Designing an antibody Fv against a bacterial DUF6883 protein

The target is a bacterial DUF6883 domain-containing protein, possibly just one domain of it, with this sequence: MKLPRNREAIVPERKITEYLLSESHPVGKAKARYFRALGYSERNASQLKEDLTAIAVTYEVTEMIDTPFGRKYVVDGALATPGGIKARVRTVWIVEAGEDISRFVTAYPREEENRGVESD

Its site combines helix, strand and loop surfaces, and faces an antibody Fv that starts as: VH: QVQLVQSGAEVKKPGASVKVSCKGSGYTFTKYKIHWVRQAPGQRLEWIGEINVKRGSTYYNQKFKGRVTLTVDISASTAYMELSSLRSEDTAVYYCAREPGGRELLGAFDVWGQGTLVTVSS VL: DVVMTQSPLSLPVTPGEPASISCRSSQSLLDYDGDNILNWYLQKPGQSPQLLIYGGSNRFSGVPDRFSGSGSGTDFTLKISRVEAEDVGVYYCMQSVLYPLTFGQGTKVEIK

Structure prediction before any mutation:
Amino acid sequence: MKLPRNREAIVPERKITEYLLSESHPVGKAKARYFRALGYSERNASQLKEDLTAIAVTYEVTEMIDTPFGRKYVVDGALATPGGIKARVRTVWIVEAGEDISRFVTAYPREEENRGVESD
Amino acid sequence: QVQLVQSGAEVKKPGASVKVSCKGSGYTFTKYKIHWVRQAPGQRLEWIGEINVKRGSTYYNQKFKGRVTLTVDISASTAYMELSSLRSEDTAVYYCAREPGGRELLGAFDVWGQGTLVTVSS
Amino acid sequence: DVVMTQSPLSLPVTPGEPASISCRSSQSLLDYDGDNILNWYLQKPGQSPQLLIYGGSNRFSGVPDRFSGSGSGTDFTLKISRVEAEDVGVYYCMQSVLYPLTFGQGTKVEIK
């Protein structure tokens, strides 16, 4: 199955600029180093947003998790990054309770061996 | 003015069932979830499950192994918790509590019922 | 399940003195919007629990300002700047970021 209403999935600008690309964010700074090493920065933040949205449209849901605030969906996919590297990432999305549109939560590297878990 | 009023104390034998009611007043009942929490004597609070009043959807603590059923009667502004196959370890005070919808209180319970003592003894 | 660990479990205090209660979780309580889904309750003797702090640091309406919460992620603290007689009871932290919702063991605050 694919992410519900995946063509309308929302990636809030603050998740890009203040989390995924922020090296000062207390939880997200390791992720910021990762995405910056792939060629993302403040100057092309809109491209990161587009690339994450493309994952939501292109790839299938690999896991669903119920939480008190809504249902989380895991979508694994590949980024064709500005640095020229094809990067495999795990993305996490949420449909909040009472809503029907998916919102971006986080993204991080996915290793060939599945050793990682969602870290947000 | 806002309150949750629970049904009275119950004494049950092992193997029986109990149904506790929780009547909300002074607020819009369908805008909240109702949670159920119990406290055995001298022990910590233990979450049992929740029901979304408007949608009727439930989520249960797996510790109760399918022995618990949560329901609502919207027209009566009343939530119910039924616990079956009672054991002596189920002796506890049972509370209902409400959680505002959305993210207003970030999952906190702002109003609690007065508690219902359920005693399970031979 | 997310394990919530409080310390101390018993806290005798002299009236007018500060008190501090620790709550530690086995995994992060930050949700998808970066809020800490950690709440503090007080259960006074013979009463139902009452909400004190939500989101780690926000005082609930009507709670005196001598109560404050702090911390993020896995480590949280409730402080009472000057303990009063009506503050006695058992304090609980609760997480509601993941199912099942879980409480700490409780910290019994009493006047010595």
């Amino acid at each position: 199955m694919k992410l519900p209403r995946n063509r309308e999935a929302i990636v809030p600008e603050r998740k890009i600029t203040e989390y995924l690309l922020s090296e000062s964010h207390p939880v997200g700074k390791a992720k910021a180093r990762y995405f910056r090493a792939l060629g993302y920065s403040e100057r092309n933040a809109s491209q990161l947003k587009e690339d994450l949205t493309a994952i939501a449209v292109t790839y299938e849901v690999t896991e669903m998790i119920d939480t008190p605030f809504g249902r989380k969906y895991v979508v694994d996919g590949a980024l064709a990054t500005p640095g020229g590297i094809k990067a495999r990432v795990r993305t996490v999305w949420i449909v909040e309770a009472g809503e029907d549109i998916s919102r971006f939560v986080t993204a991080y590297p996915r290793e060939e061996e599945n050793r990682g878990v969602e870290s947000d | 003015q806002v309150q949750l009023v629970q049904s009275g104390a119950e004494v049950k034998k092992p193997g029986a069932s109990v149904k506790v009611s929780c009547k909300g007043s002074g607020y819009t009942f369908t805008k909240y979830k109702i949670h159920w929490v119990r406290q055995a004597p001298g022990q910590r609070l233990e979450w049992i499950g929740e029901i979304n009043v408007k949608r009727g959807s439930t989520y249960y603590n797996q510790k109760f192994k399918g022995r618990v059923t949560l329901t609502v009667d919207i027209s009566a502004s009343t939530a119910y918790m039924e616990l079956s196959s009672l054991r002596s370890e189920d002796t506890a005070v049972y509370y209902c509590a409400r959680e505002p919808g959305g993210r207003e209180l970030l999952g906190a319970f702002d109003v609690w019922g007065q508690g219902t003592l359920v005693t399970v003894s031979s | 399940d997310v394990v919530m660990t409080q310390s101390p479990l018993s806290l005798p205090v002299t009236p007018g003195e500060p008190a501090s209660i620790s709550c530690r979780s086995s995994q992060s309580l930050l949700d998808y919007d970066g809020d800490n889904i950690l709440n503090w309750y007080l259960q006074k003797p013979g009463q139902s629990p009452q909400l004190l702090i939500y989101g780690g640091s926000n005082r609930f309406s009507g709670v005196p300002d001598r109560f404050s919460g702090s911390g993020s992620g896995t480590d949280f603290t409730l402080k009472i700047s000057r303990v009063e007689a009506e503050d006695v009871g058992v304090y609980y932290c609760m997480q509601s970021v993941l199912y099942p919702l879980t409480f700490g063991q409780g910290t019994k605050v009493e006047i010595k």

The site includes helical Arg14 and Lys15, strand residues such as Asp66, Thr67, Ile94, Glu96 and Val105, and loops carrying Pro68, Phe69 and Ala97 through Asp100. Target residues have no prefix, while H: and L: mark the binder's heavy and light chains, each numbered sequentially. Every structure and binding outcome here comes from computation, not experiment.

What does L:D33Y/L:Y99M do to the starting design? Predicted affinity decreases sharply. Originally, L:Asp33 in CDR-L1 forms a salt bridge with the target's Arg103 while lying near the like-charged Glu96, and L:Tyr99 in CDR-L3 rests against Asp66, Thr67 and Pro68. The variant cannot be placed reliably, so either the missing charge or the missing ring could be responsible. The start remains the incumbent, the best design so far, on which the next variant is built.

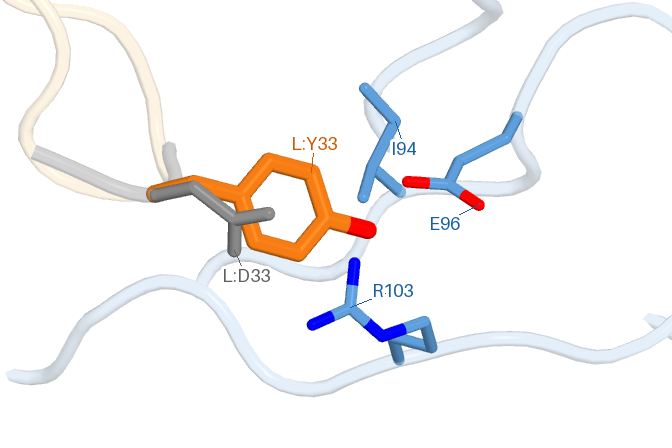
L:D33Y is laid onto the earlier pose, with the old side chain gray, the new one orange, and target residues Ile94, Glu96 and Arg103 blue. These views use one predicted model apiece and draw its polar contacts as dashes; the text follows the consensus of the predictions, so the two can differ.

How does L:D33G/L:S96E fare? It is predicted to be deleterious. Glycine removes the salt-bridging carboxylate, while glutamate puts a charge where L:Ser96 of CDR-L3 grazes the nonpolar Pro68 and Phe69. Both could be costly, but no dependable model of the complex emerges to tell them apart.

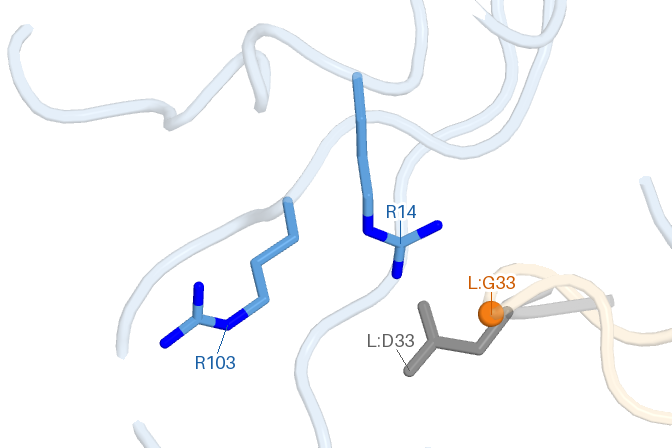
L:D33G is shown with target residues Arg14 and Arg103.

What follows from H:N52I/L:S96A? The predicted effect is positive, and this variant becomes the incumbent. Neither asparagine nor isoleucine at H:52 in CDR-H2 holds a steady target contact, and L:Ala96 brushes Pro68 and Phe69 as serine does. Both edits replace polar side chains with nonpolar ones, but the contacts do not explain the gain.

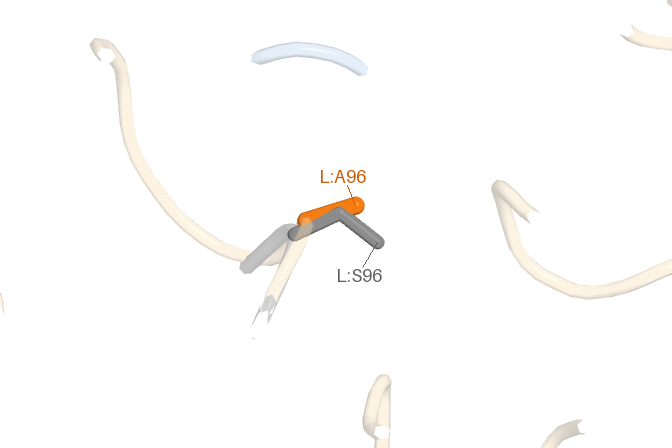
L:S96A is shown with no target residue near enough to draw.

How does L:D33S/L:L101V compare? It is expected to reduce affinity. In this incumbent, L:Asp33 pairs with Arg14, whereas serine finds no lasting partner. The shorter L:Val101 in CDR-L3 gives up leucine's light touch on Pro68, and L:Tyr32 loses its packing against Phe69. Relief from the nearby charge of Glu96 apparently fails to offset these losses.

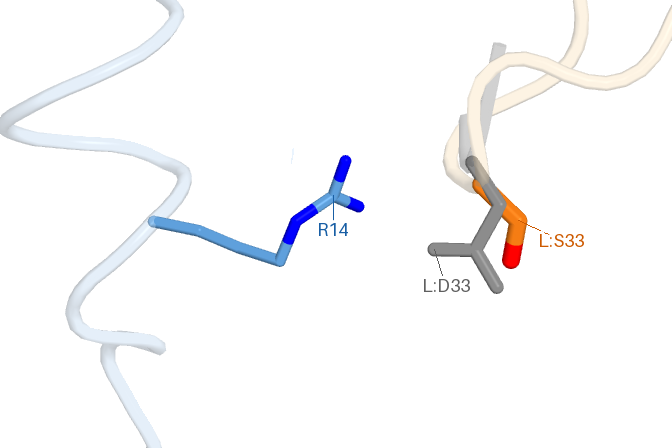
L:D33S is shown with the target's Arg14.

What happens with L:L98K alone? The edit is predicted to be neutral and is not kept. Leucine and lysine both only skim Pro68, suggesting that this CDR-L3 position is peripheral enough to accept a charge.

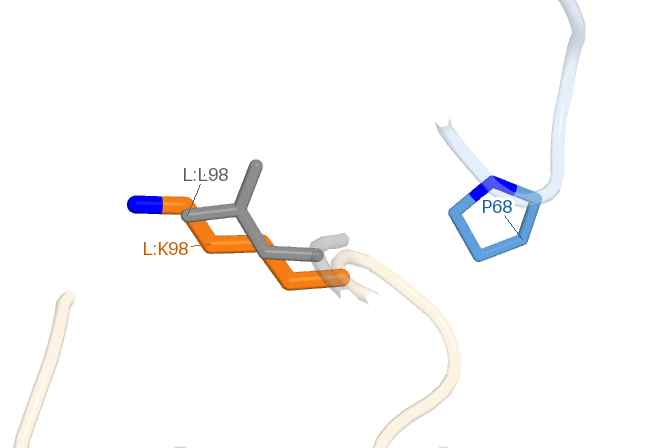
L:L98K is shown beside the target's Pro68.

What is the effect of L:L30F/L:D33E? Predicted affinity increases, and both CDR-L1 edits are carried forward. L:Glu33 keeps the salt bridge to Arg14 and remains near Glu96. L:Leu30 makes glancing contact with Val27 and Ser119, and phenylalanine with Ser119 only. The longer acid may reach Arg14 more comfortably, but neither edit can be credited separately.

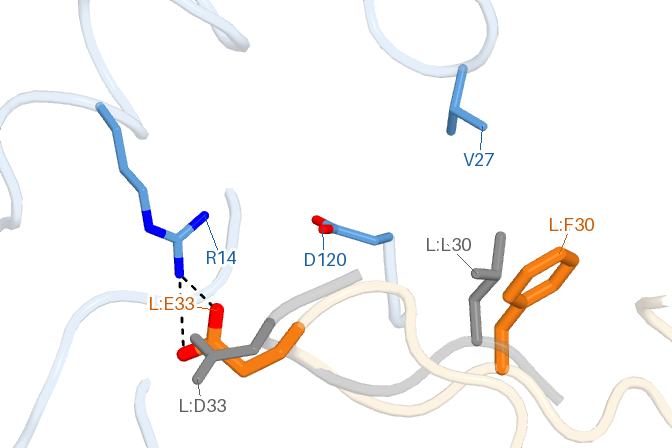
L:D33E and L:L30F are shown with target residues Arg14, Val27 and Asp120.

Does L:Y99W change anything? Its predicted effect is negative. Tryptophan covers Asp66, Thr67 and Pro68 as tyrosine does, but H:Tyr59 in CDR-H2 loses its contact with Asp66. The larger ring may disturb a patch that the two chains share.

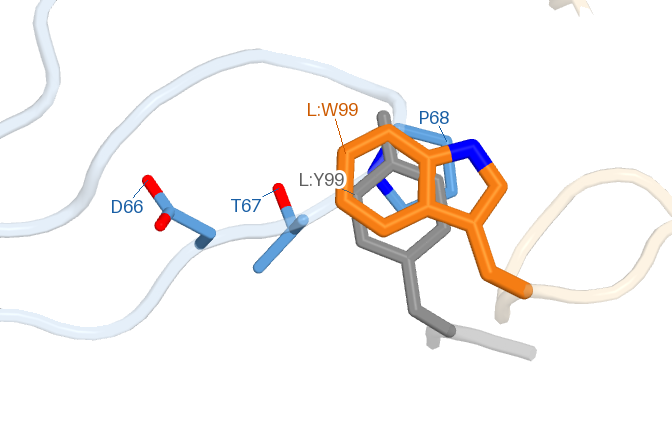
L:Y99W is shown against target residues Asp66, Thr67 and Pro68.

Where does L:Y32K/L:L98M stand? It is predicted to be strongly deleterious. L:Tyr32 in CDR-L1 nestles among Phe69, Ile94, Glu96 and Val105, hydrogen-bonds to Glu96, and makes a backbone hydrogen bond with Lys15. The variant has no reliable pose. Since L:Leu98 hardly meets Pro68 and tolerates lysine, the likelier cause is exchanging a ring for a charge in a largely hydrophobic patch.

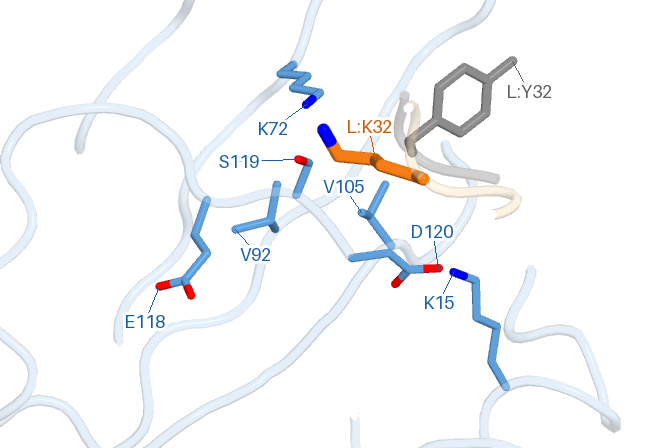
L:Y32K is laid onto the earlier pose, among target residues including Lys15, Lys72, Val92 and Val105.

What about H:Y59W/H:G107N? Predicted affinity is essentially unchanged, so the incumbent stays. H:Trp59 lies against Asp66 as tyrosine does, and H:Asn107 in CDR-H3 turns a faint contact with Phe69 into packing. L:Asp31 also settles against Phe69, and L:Glu33 is no longer close to Glu96. These seemingly helpful shifts bring no net gain, for reasons the contacts leave unclear.

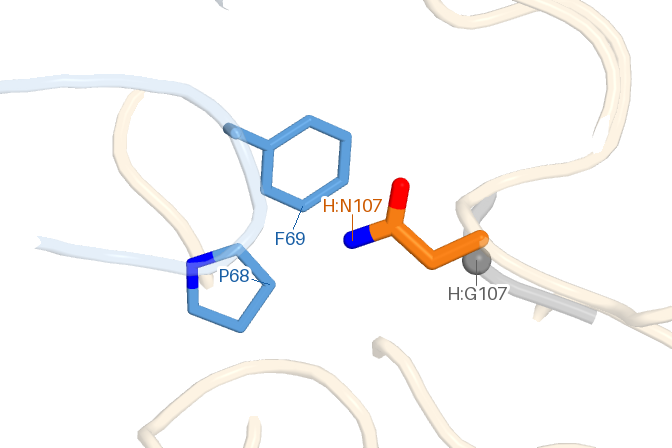
H:G107N is shown with target residues Pro68 and Phe69.

What does H:G101L do? It is expected to enhance affinity greatly, and it joins the incumbent. Glycine at this CDR-H3 position has no stable target contact, whereas leucine packs against Ala97. H:Lys54 in CDR-H2 also gains packing against Gly98 and a hydrogen bond to its backbone. The added hydrophobic bulk plausibly helps seat the heavy chain on this loop, whose small residues leave the backbone accessible.

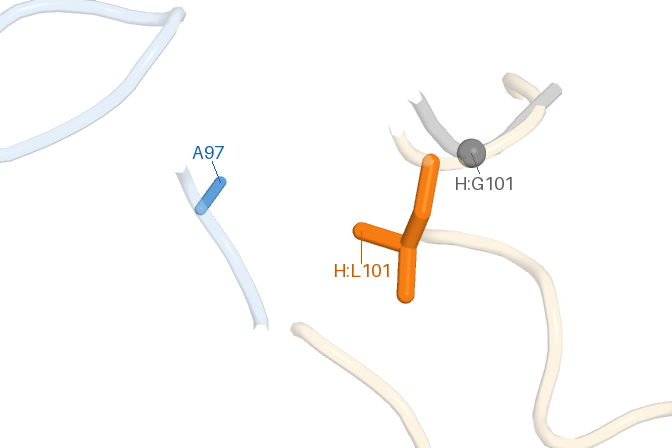
H:G101L is shown beside the target's Ala97.

How does H:R55Y/H:R103I turn out? The predicted effect is strongly negative. In the incumbent, H:Arg55 of CDR-H2 lies against Gly98, hydrogen-bonds to its backbone and forms a salt bridge with Asp100, while H:Arg103 of CDR-H3 only grazes Phe69 and Glu96. The variant's placement is uncertain, but removing two positive charges may suit this acidic surface poorly.

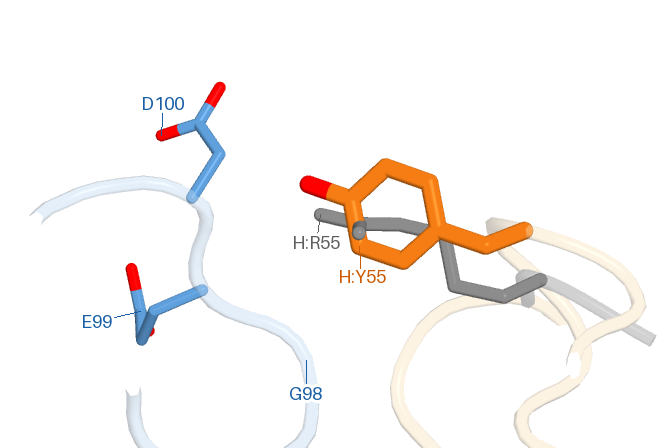
H:R55Y is shown with target residues Gly98, Glu99 and Asp100.

What comes of H:I52A/H:L106V? Predicted affinity decreases steeply. H:Ile52 packs against Ala97 in the current incumbent, and alanine loses that contact. H:Lys54 and H:Arg55 both lose their hydrogen bonds to Gly98, and the lysine loses its packing too. Position H:106 in CDR-H3 brushes Phe69 either way, so the shortened H:52 is the likelier cause, perhaps because isoleucine braces its loop.

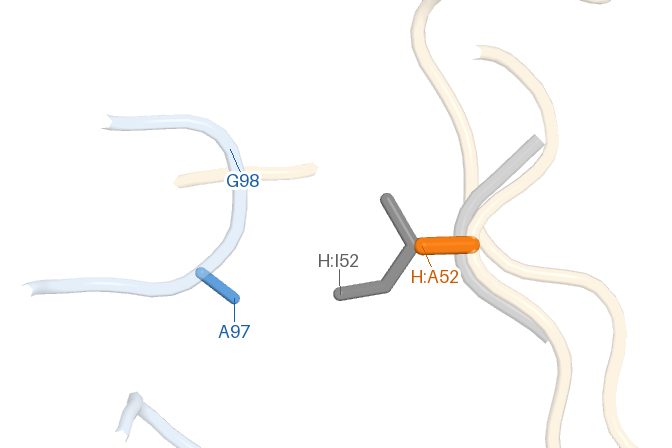
H:I52A is shown with target residues Ala97 and Gly98.

How does the design respond to H:I52M/L:Y99K? The pair is expected to reduce affinity greatly. The modelled binder takes a different pose, in which H:Met52 meets the target's Ile101 instead of Ala97. L:Lys99 forms a salt bridge with Glu99, replacing tyrosine's packing along Asp66 to Pro68 and its hydrogen bond to the Thr67 backbone. The new charge pair seems a poor substitute for the earlier fit.

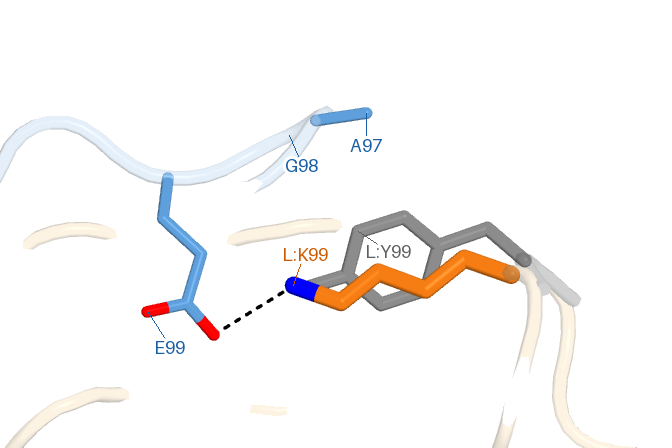
L:Y99K is shown with the old binder laid onto the new pose, near target residues Ala97, Gly98 and Glu99.

What results from H:R55Y/L:Y32V? This variant is predicted to be highly deleterious. H:Tyr55 keeps arginine's contacts with Gly98 but lacks the Asp100 salt bridge, and H:Lys54 stops packing against Gly98. Of the broad network around L:Tyr32, valine retains only the Val105 contact. Both chains lose interactions, so the cost may be shared.

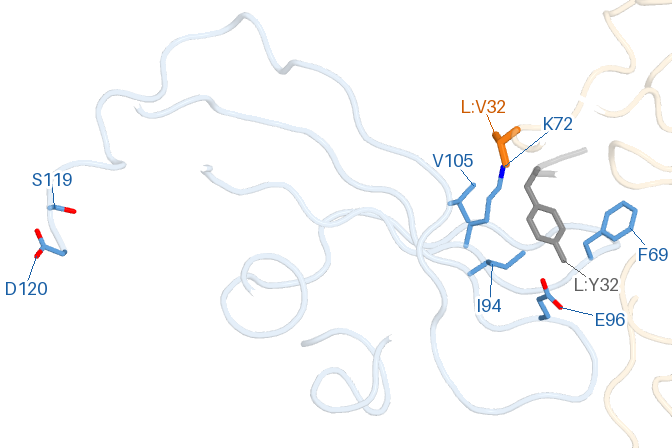
L:Y32V is shown among target residues including Phe69, Ile94, Glu96 and Val105.

How does H:R55H/H:Y59R perform? Predicted affinity decreases. H:His55 still rests on Gly98 but loses the backbone hydrogen bond and the Asp100 salt bridge. H:Arg59 keeps the packing against Asp66 and adds a salt bridge to it, while H:Leu101 gains contact with Gly98. These additions apparently do not make up for a shorter, mostly uncharged side chain at H:55.

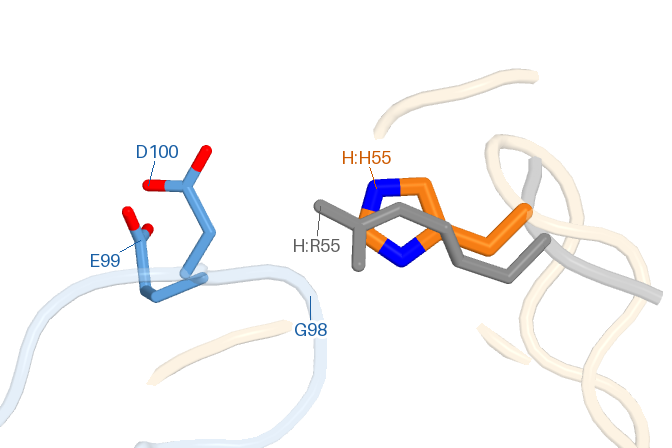
H:R55H is shown with target residues Gly98, Glu99 and Asp100.

The best design overall carries H:N52I/H:G101L/L:L30F/L:D33E/L:S96A and is predicted to bind far better than the start: VH: QVQLVQSGAEVKKPGASVKVSCKGSGYTFTKYKIHWVRQAPGQRLEWIGEIIVKRGSTYYNQKFKGRVTLTVDISASTAYMELSSLRSEDTAVYYCAREPLGRELLGAFDVWGQGTLVTVSS VL: DVVMTQSPLSLPVTPGEPASISCRSSQSLFDYEGDNILNWYLQKPGQSPQLLIYGGSNRFSGVPDRFSGSGSGTDFTLKISRVEAEDVGVYYCMQAVLYPLTFGQGTKVEIK

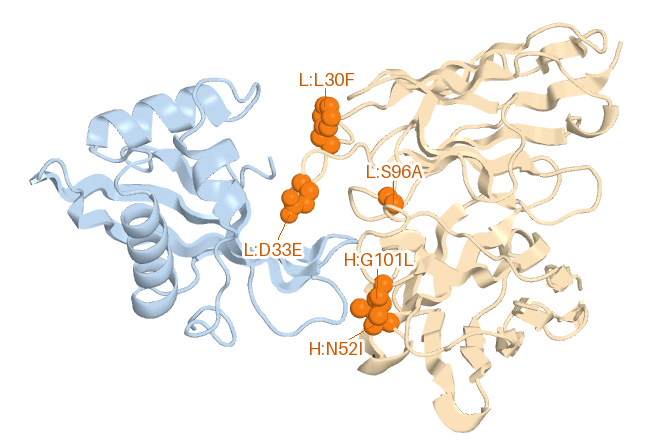
The whole final complex is shown with the target pale blue, the binder pale orange, and side chains that differ from the start as orange spheres.

On the light chain, the predictions favor tyrosine at L:32, for the hydrophobic patch around Phe69 and the hydrogen bond to Glu96, and at L:99, for the stretch from Asp66 to Pro68. They also favor an acid at L:33 facing Arg14. In the final model, H:Lys33 hydrogen-bonds to the Pro68 backbone, while H:Tyr59, L:Ile37 and L:Leu101 pack against Asp66, Phe69 and Pro68, respectively.

On the heavy chain, they favor aliphatic side chains against Ala97, namely H:Ile52 and H:Leu101, with H:Lys54 and H:Arg55 bonding to the Gly98 backbone and the arginine reaching Asp100. The preferences for H:Leu101 and L:Tyr99 have support from single edits, while those at L:32, L:33, H:52 and H:55 are inferred from pairs. The predictions argue against replacing either key tyrosine, removing the charge at L:33 or H:55, shrinking H:52, or trading established contacts for a new salt bridge elsewhere.